Researcher: The target is a type II toxin-antitoxin system HicB family antitoxin from a Rubrobacteraceae bacterium, possibly a single domain of it, and the binder is a nanobody.

Target sequence: MANYKYRVEIAYSEQDEGYIARVPELGCSAWGESVEEAAREVQDSIEAHLQALRKLGRPIPDPHVVTSA

Starting design: QVQLVESGGGSVQAGGSLRLSCAASGRTSHLANMAWFRQAPGKERENVAVIYPSLGITYYAESVKGRFTISRDNAKNTVYLQMNSLKPEDTAVYYCAARRYFRGLSTGEDDFDYWGQGTQVTVSS

Modelled complex:
């Protein structure tokens, strides 16, 4: 499993009755019954999105990493 | 969890136009891509068009390129298929489909998790 450095935002959604993980830098997302499931599912979506960008010949966005550690 | 309802089907003469709509309801915030498929009598269900919102691109089957346009209304979770220059060969039941997670650009019917009941389009000569 690849370790990506993209920002992942997870929040509960009343409409979806579960957690939505969103990746603003790529525009992909996933759903899960738990935070852990949503986070796991979105990693697969990130991988697929990056592979699609490479296939289309489009640039891979650089992640916004936290610099104040 | 996700319900898809097609509308806008009907009968039209060759050369005419129809616009299909697919309204998604339920747990729709995470849907990755949506598509139109069709099944003519005696034939297998085939992909017609796919929209990939996160990538901003669309895909069309060769048989409909230049005549059909897929589009999406983000505010309404609704996808459209504008069908122009219709031919008798376009006669089929049209199905809306949606994918739960983005897993690539593939367009096979096994790549889609949710399906509508279908709407009949009949094109007469």
């Amino acid at each position: 499993m690849a370790n990506y450095k993209y920002r992942v935002e997870i929040a509960y959604s009343e409409q979806d009755e579960g957690y939505i993980a969103r990746v603003p830098e790529l525009g992909c997302s996933a759903w899960g019954e738990s935070v852990e499931e949503a986070a796991r599912e979105v990693q697969d979506s990130i991988e697929a999105h990056l592979q699609a960008l490479r296939k289309l010949g489009r640039p891979i966005p650089d992640p916004h990493v936290v610099t104040s550690a | 969890q996700v319900q898809l309802v097609e509308s806008g089907g009907g009968s039209v003469q060759a050369g005419g136009s129809l616009r299909l709509s697919c309204a998604a309801s339920g747990r729709t915030s995470h849907l990755a891509n949506m598509a139109w498929f069709r099944q003519a009598p005696g034939k297998e269900r085939e992909n017609v068009a796919v929209i990939y919102p996160s990538l901003g691109i669309t895909y069309y089957a060769e048989s409909v390129k230049g005549r059909f346009t897929i589009s999406r209304d983000n505010a309404k979770n609704t996808v459209y298929l504008q069908m122009n220059s219709l031919k008798p060969e376009d006669t089929a039941v049209y199905y809306c489909a949606a994918r739960r997670y983005f897993r690539g650009l593939s367009t096979g019917e096994d790549d889609f998790d949710y399906w509508g009941q279908g709407t009949q389009v009949t094109v007469s000569s």

How does the starting design sit on the target?

Modeller: All structures and outcomes here are computed, not measured. Numbering runs sequentially along each chain rather than following an antibody scheme.

In the binder's CDR1, residues 26 to 29 make polar contacts with target Gln15, Asp16 and Glu17, while His30 rests on target Trp31. In CDR2, Leu55 and Ile57 lie against the target helix carrying His49, Leu53 and Leu56. In CDR3, Tyr101 meets the target strand at Ala30 and Trp31, and Phe102, Arg103 and Leu105 spread along the helix between target Glu41 and Leu56.

Researcher: What does the substitution Thr28Ala in CDR1 do?

Modeller: It ranks about the same, so the starting design remains the current lead. Alanine gives up threonine's hydrogen bond to target Gln15 but keeps the backbone bond to target Asp16, suggesting that the hydroxyl is dispensable.

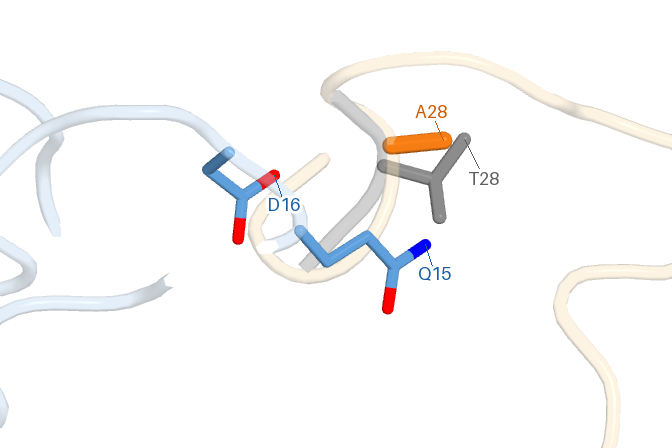
Thr28Ala beside target Gln15 and Asp16, with the old side chain gray, the new one orange and target residues blue. Throughout, dashed lines are the polar contacts of just the one model drawn; some don't hold up in repeat predictions, and the text doesn't count them.

Researcher: And Thr28Ala together with Ile57Tyr in CDR2?

Modeller: The pair ranks better, and both are carried forward. Ala28 only grazes target Asp16, and Tyr57 lies on target Leu56 as isoleucine does. Binder His30 trades target Trp31 for Asp16 and Ile20, and binder Leu55 gains target Ala52. Since Thr28Ala alone is neutral, the gain probably comes from the tyrosine or the combination.

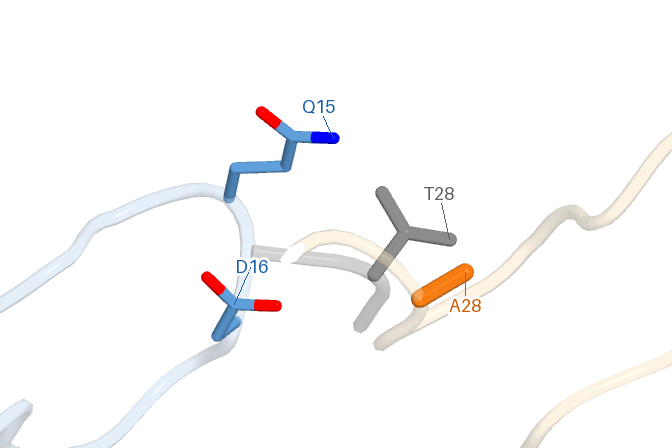
Thr28Ala with target Gln15 and Asp16.

Researcher: How does Leu55Ala in CDR2 fare?

Modeller: It ranks worse and is dropped. Leucine nestles against target His49, Ala52 and Leu53, whereas alanine retains only the backbone hydrogen bond to target Arg58. A methyl group is probably too short to cover this part of the helix.

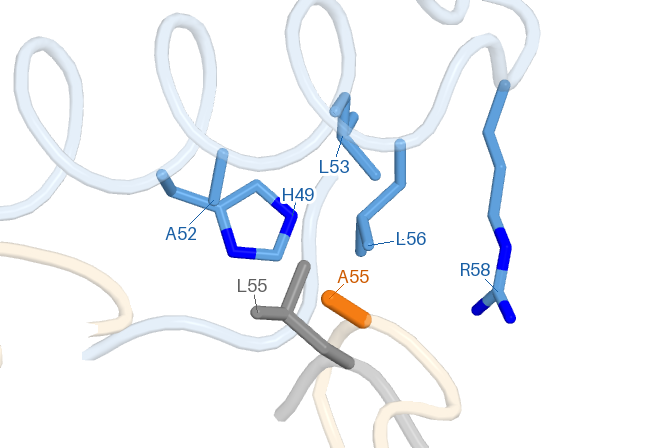
Leu55Ala with target His49, Ala52, Leu53, Leu56 and Arg58.

Researcher: What about Arg103Thr in CDR3?

Modeller: That is computed to be unfavorable, so Arg103 stays. Arginine forms salt bridges with target Glu41 and Asp44 and a hydrogen bond to Ser45. Threonine merely brushes target Ala48, and appears to lack the reach and positive charge that suit this acidic patch.

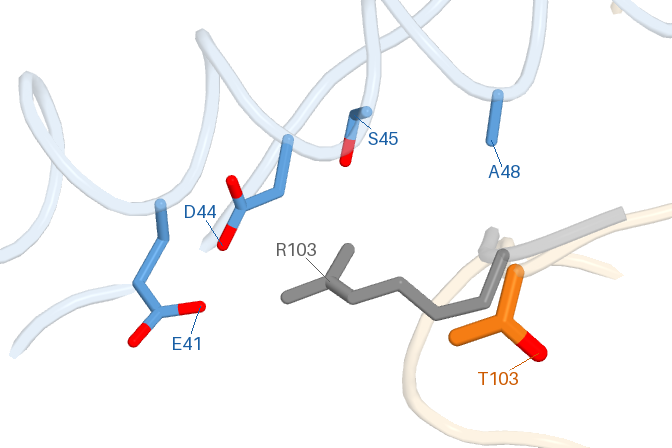
Arg103Thr with target Glu41, Asp44, Ser45 and Ala48.

Researcher: Back in CDR1, what comes of Arg27Asn?

Modeller: It ranks better and joins the current lead. The salt bridge to target Glu17 goes, but asparagine still lies against target Asp16 and also reaches Trp31. Binder His30 switches its hydrogen bond from target Asp16 to target Ser29. The shorter side chain may let the loop settle more comfortably, though the contacts do not establish why this outweighs a salt bridge.

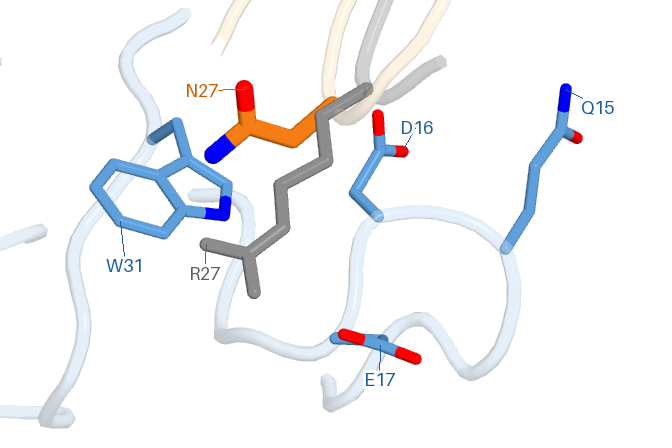
Arg27Asn with target Gln15, Asp16, Glu17 and Trp31.

Researcher: Suppose CDR3 takes Phe102Tyr and Leu105Phe together.

Modeller: The result ranks far worse, and neither is kept. In the current lead, Phe102 covers target Ala48, His49 and Ala52, and Leu105 covers target Ala52 and Leu56. The variant cannot be placed reliably on the target, so there are no new contacts to interpret. Extra bulk may crowd the helix, but neither substitution can be blamed individually.

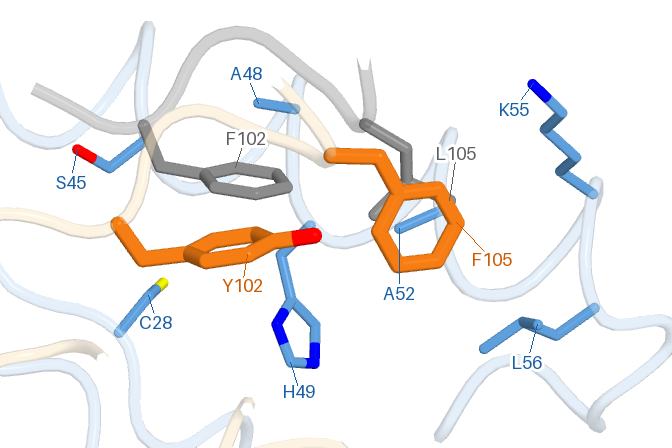
Phe102Tyr and Leu105Phe with target residues including Ala48, His49, Ala52 and Leu56.

Researcher: What happens with Ser29Ala in the binder's CDR1?

Modeller: It is computed to be unfavorable and is set aside. The backbone hydrogen bond to target Asp16 survives, but the hydroxyl's bond to that residue disappears, and binder Asn27 loses touch with target Trp31. A side-chain hydrogen bond seems useful here.

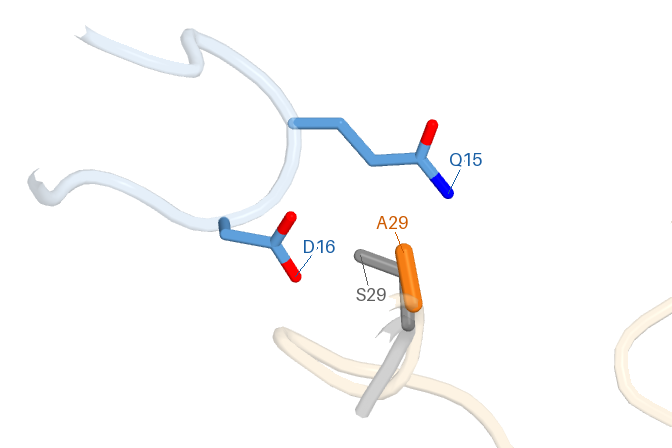
Ser29Ala with target Gln15 and Asp16.

Researcher: And Tyr101Asn in CDR3?

Modeller: This trial ranks better, so Asn101 is carried forward. Like tyrosine, it rests on target Ala30 and hydrogen-bonds to the backbone of Trp31. Where tyrosine simply leans on target Glu41, the amide donates a hydrogen bond, plausibly tying the binder to strand and helix together. CDR1 contacts also rearrange, with binder His30 gaining target Asp16 and Ala30 and binder Asn27 leaving target Trp31.

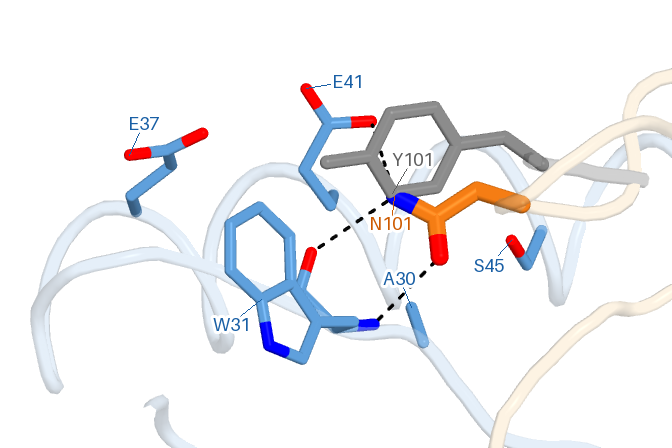
Tyr101Asn with target Ala30, Trp31, Glu37, Glu41 and Ser45.

Researcher: Where does Asn27His in CDR1 land?

Modeller: It ranks about level with the current lead, which keeps Asn27. Histidine maintains the contact with target Asp16 and adds packing and a hydrogen bond to Glu17. Added contacts do not necessarily improve a prediction.

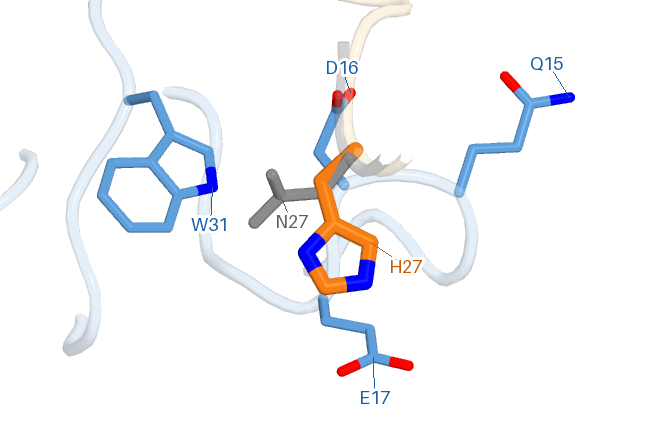
Asn27His with target Gln15, Asp16, Glu17 and Trp31.

Researcher: What of Ser29Arg in the same loop?

Modeller: It is computed to be favorable and enters the current lead. Arginine keeps the packing against target Gln15 and the backbone bond to Asp16, while the side-chain hydrogen bond moves from Asp16 to Gln15. Elsewhere, binder Asn27 gains target Glu17, binder His30 bonds to the backbone of target Ser29, and binder Arg103 regains target Ser45. A long, positive donor may suit this acidic neighborhood.

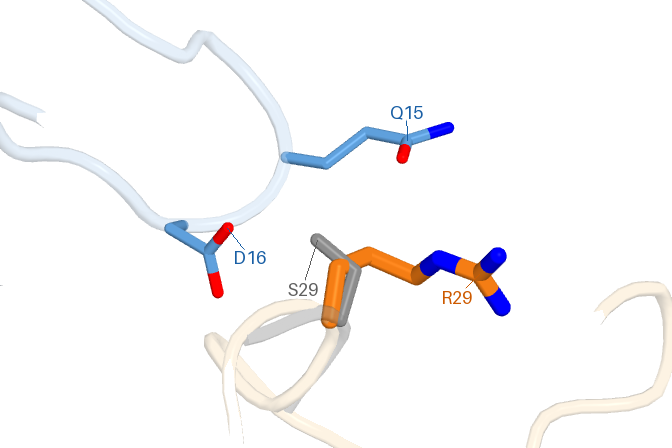
Ser29Arg with target Gln15 and Asp16.

Researcher: How does Asn101Ser in CDR3 compare?

Modeller: It ranks far worse, so Asn101 stays. Serine preserves the contacts with target Ala30 and the Trp31 backbone but loses the hydrogen bond to Glu41, probably because it is too short. Binder Asn27 also comes away from target Asp16 and Glu17.

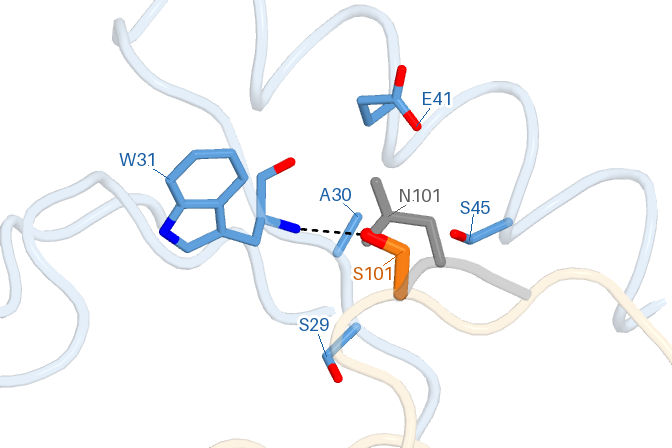
Asn101Ser with target Ser29, Ala30, Trp31, Glu41 and Ser45.

Researcher: And next door, Arg100Asn?

Modeller: That is computed to be strongly unfavorable and is discarded. Arg100 forms a salt bridge with target Asp16 and lies against Trp31, while asparagine makes no lasting contact. Binder His30 also loses target Ile20 and its hydrogen bonds to target Ser29. Arginine's charge and length probably both matter.

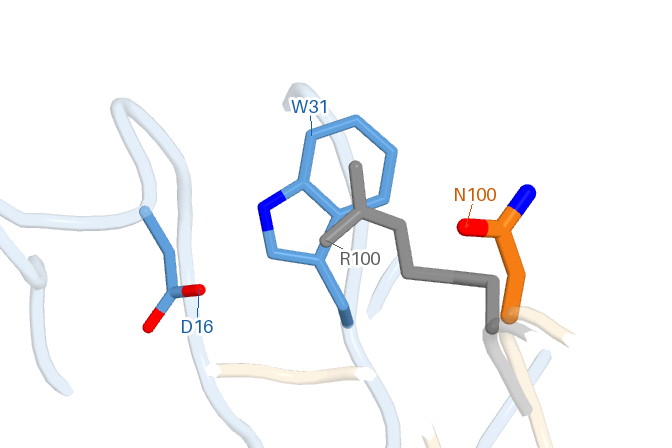
Arg100Asn with target Asp16 and Trp31.

Researcher: What does Asn101Val give?

Modeller: A design that ranks far worse, leaving the current lead unchanged. Valine only skims target Glu41 and Ser45, without asparagine's packing on Ala30 or its hydrogen bonds to Trp31 and Glu41. A branched, nonpolar side chain seems ill suited to these polar partners.

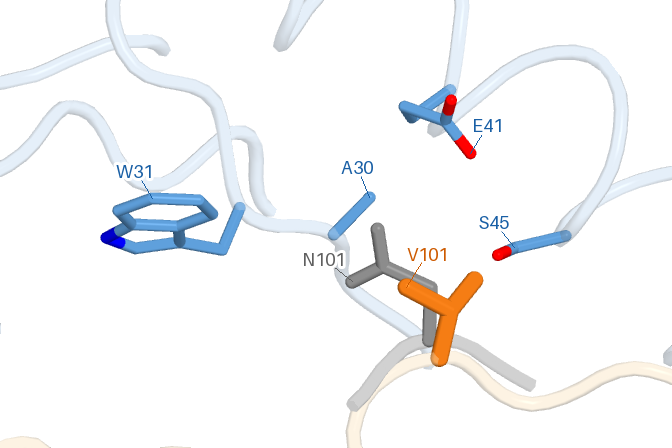
Asn101Val with target Ala30, Trp31, Glu41 and Ser45.

Researcher: How about Asn101Asp?

Modeller: It is computed to be strongly unfavorable and is not kept. Aspartate has nearly asparagine's shape and retains the contacts with target Ala30 and Trp31, but it puts a negative charge beside Glu41 in place of a donor. Repulsion is the likely problem. Salt bridges from binder Arg100 to target Asp16 and from binder Arg103 to target Asp44 vanish too.

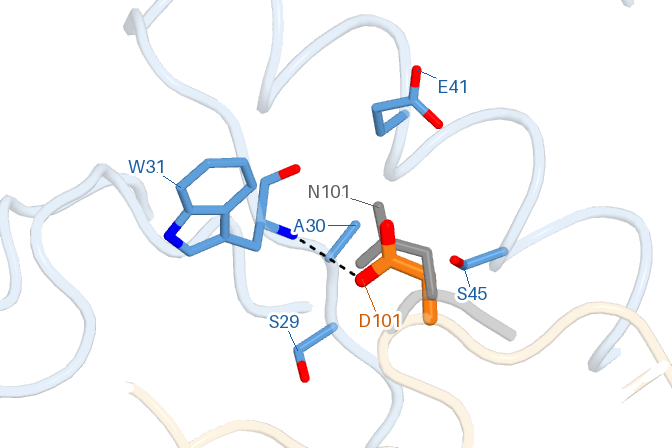
Asn101Asp with target Ser29, Ala30, Trp31, Glu41 and Ser45.

Researcher: Further along CDR3, what does Leu105Arg do?

Modeller: It ranks far worse, so leucine remains. Arginine still touches target Leu56 but no longer Ala52. Binder Phe102 also loses target Ala52, and binder Leu55 loses target Leu53, suggesting that the long, charged side chain unsettles a shared hydrophobic patch.

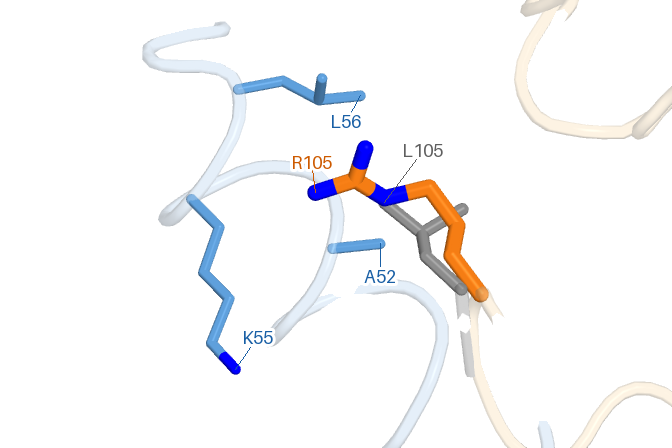
Leu105Arg with target Ala52, Lys55 and Leu56.

Researcher: And Phe102Asn in that loop?

Modeller: This substitution ranks worse and is dropped. Phenylalanine lies across target Ala48, His49 and Ala52, with its backbone hydrogen-bonded to Ser45. Asparagine makes only glancing contact with target Ser45, Ala48 and His49. The small alanines probably leave a shallow surface that a flat, nonpolar ring covers well.

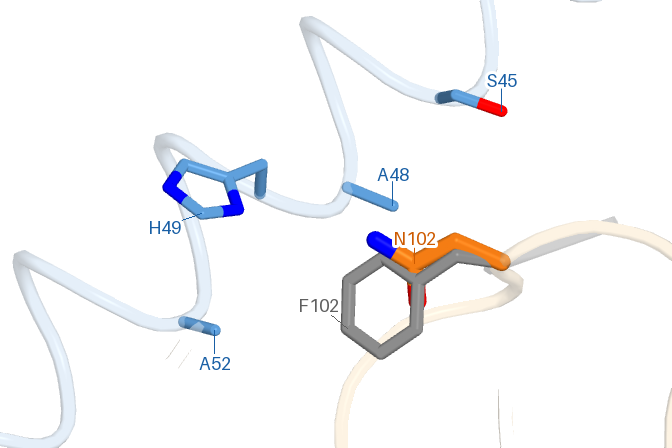
Phe102Asn with target Ser45, Ala48, His49 and Ala52.

Researcher: What is the outcome of Asn101Leu?

Modeller: It ranks far worse, and Asn101 is retained. Leucine still rests on target Ala30 but forfeits the hydrogen bonds to Trp31 and Glu41, and binder Asn27 and His30 lose contacts as well. Roughly similar size apparently cannot replace the amide's chemistry.

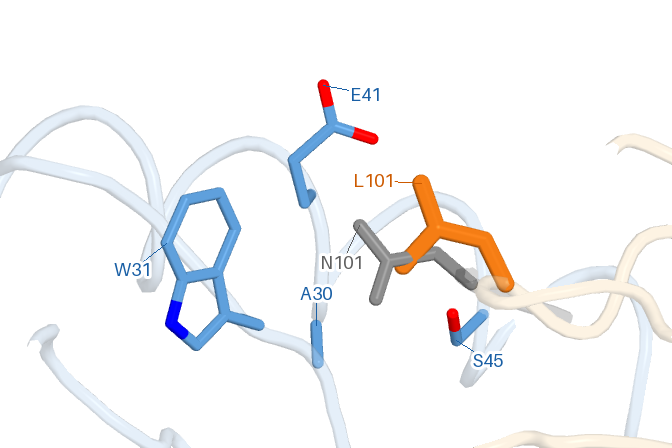
Asn101Leu with target Ala30, Trp31, Glu41 and Ser45.

Researcher: What about Arg29Tyr in CDR1 with Tyr57Glu in CDR2?

Modeller: Together they are computed to be unfavorable, so neither is adopted. Tyr29 keeps the packing on target Gln15 and the backbone bond to Asp16, but lacks arginine's hydrogen bond to Gln15. Glu57 stays against target Leu56 and adds a salt bridge to Arg58, while binder Asn27 loses its bond to the target Asp16 backbone. The CDR1 losses may outweigh the new bridge, but this trial cannot separate the substitutions.

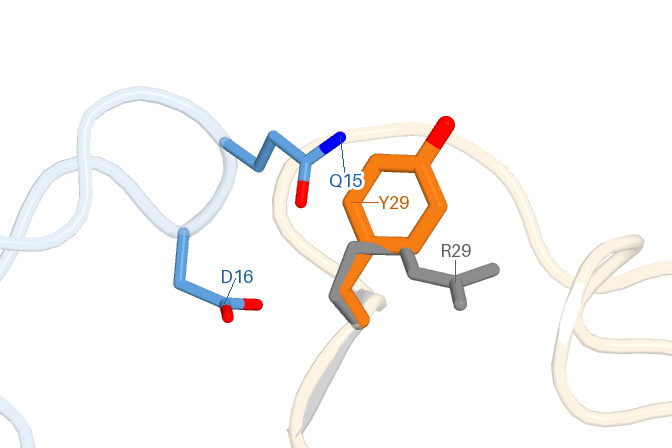
Arg29Tyr with target Gln15 and Asp16.

Researcher: How does Leu55Gln in CDR2 come out?

Modeller: It ranks about the same, so the current lead keeps leucine. Glutamine gives up target Ala52 and Leu53, but stays against His49, adds a hydrogen bond to it and keeps the backbone bond to Arg58. Binder Ser54 and Gly56 gain hydrogen bonds to target Gly27 and Arg58, respectively. Polar contacts seem to offset the lost packing.

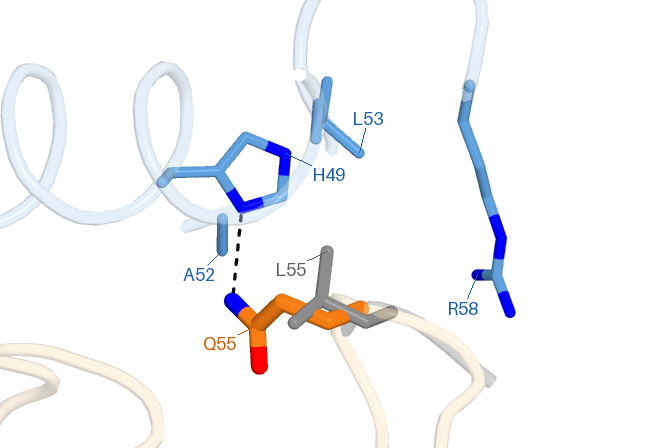
Leu55Gln with target His49, Ala52, Leu53 and Arg58.

Researcher: Which design is best overall?

Modeller: The one carrying Arg27Asn, Thr28Ala, Ser29Arg, Ile57Tyr and Tyr101Asn. It ranks far better than the start, and its interface is predicted with confidence.

Final design: QVQLVESGGGSVQAGGSLRLSCAASGNARHLANMAWFRQAPGKERENVAVIYPSLGYTYYAESVKGRFTISRDNAKNTVYLQMNSLKPEDTAVYYCAARRNFRGLSTGEDDFDYWGQGTQVTVSS

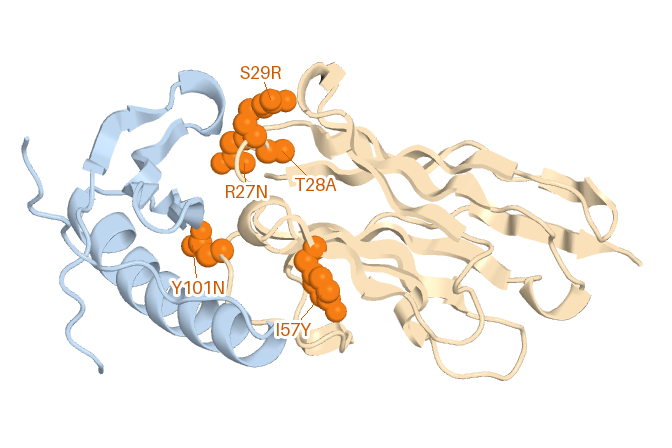
The whole final complex, with the target pale blue, the binder pale orange and side chains that differ from the start as orange spheres.

Researcher: So what does this target want from a binder?

Modeller: The predictions favor a CDR3 that matches an acidic region and a hydrophobic helix face. Arginine at binder position 100 meets target Asp16 and Trp31, and arginine at 103 meets target Glu41 and Asp44. Position 101 favors asparagine, the only residue tried that hydrogen-bonds to both the target's Trp31 backbone and Glu41. Binder Phe102 and Leu105 supply nonpolar cover around target Ala52.

In CDR2, position 55 favors a side chain long enough to reach target His49, either leucine or glutamine, and Tyr57 sits on target Leu56. In CDR1, the predictions prefer asparagine or histidine to arginine at 27, tolerate alanine at 28, and favor a side chain that makes a hydrogen bond at 29, arginine most of all. Binder His30 lies across the target's strands, though no substitution tests it.

They disfavor shortening the CDR3 arginines, placing serine, aspartate, valine or leucine at 101, trimming 29 or 55 to alanine, putting asparagine at 102 or arginine at 105, and enlarging 102 and 105 together.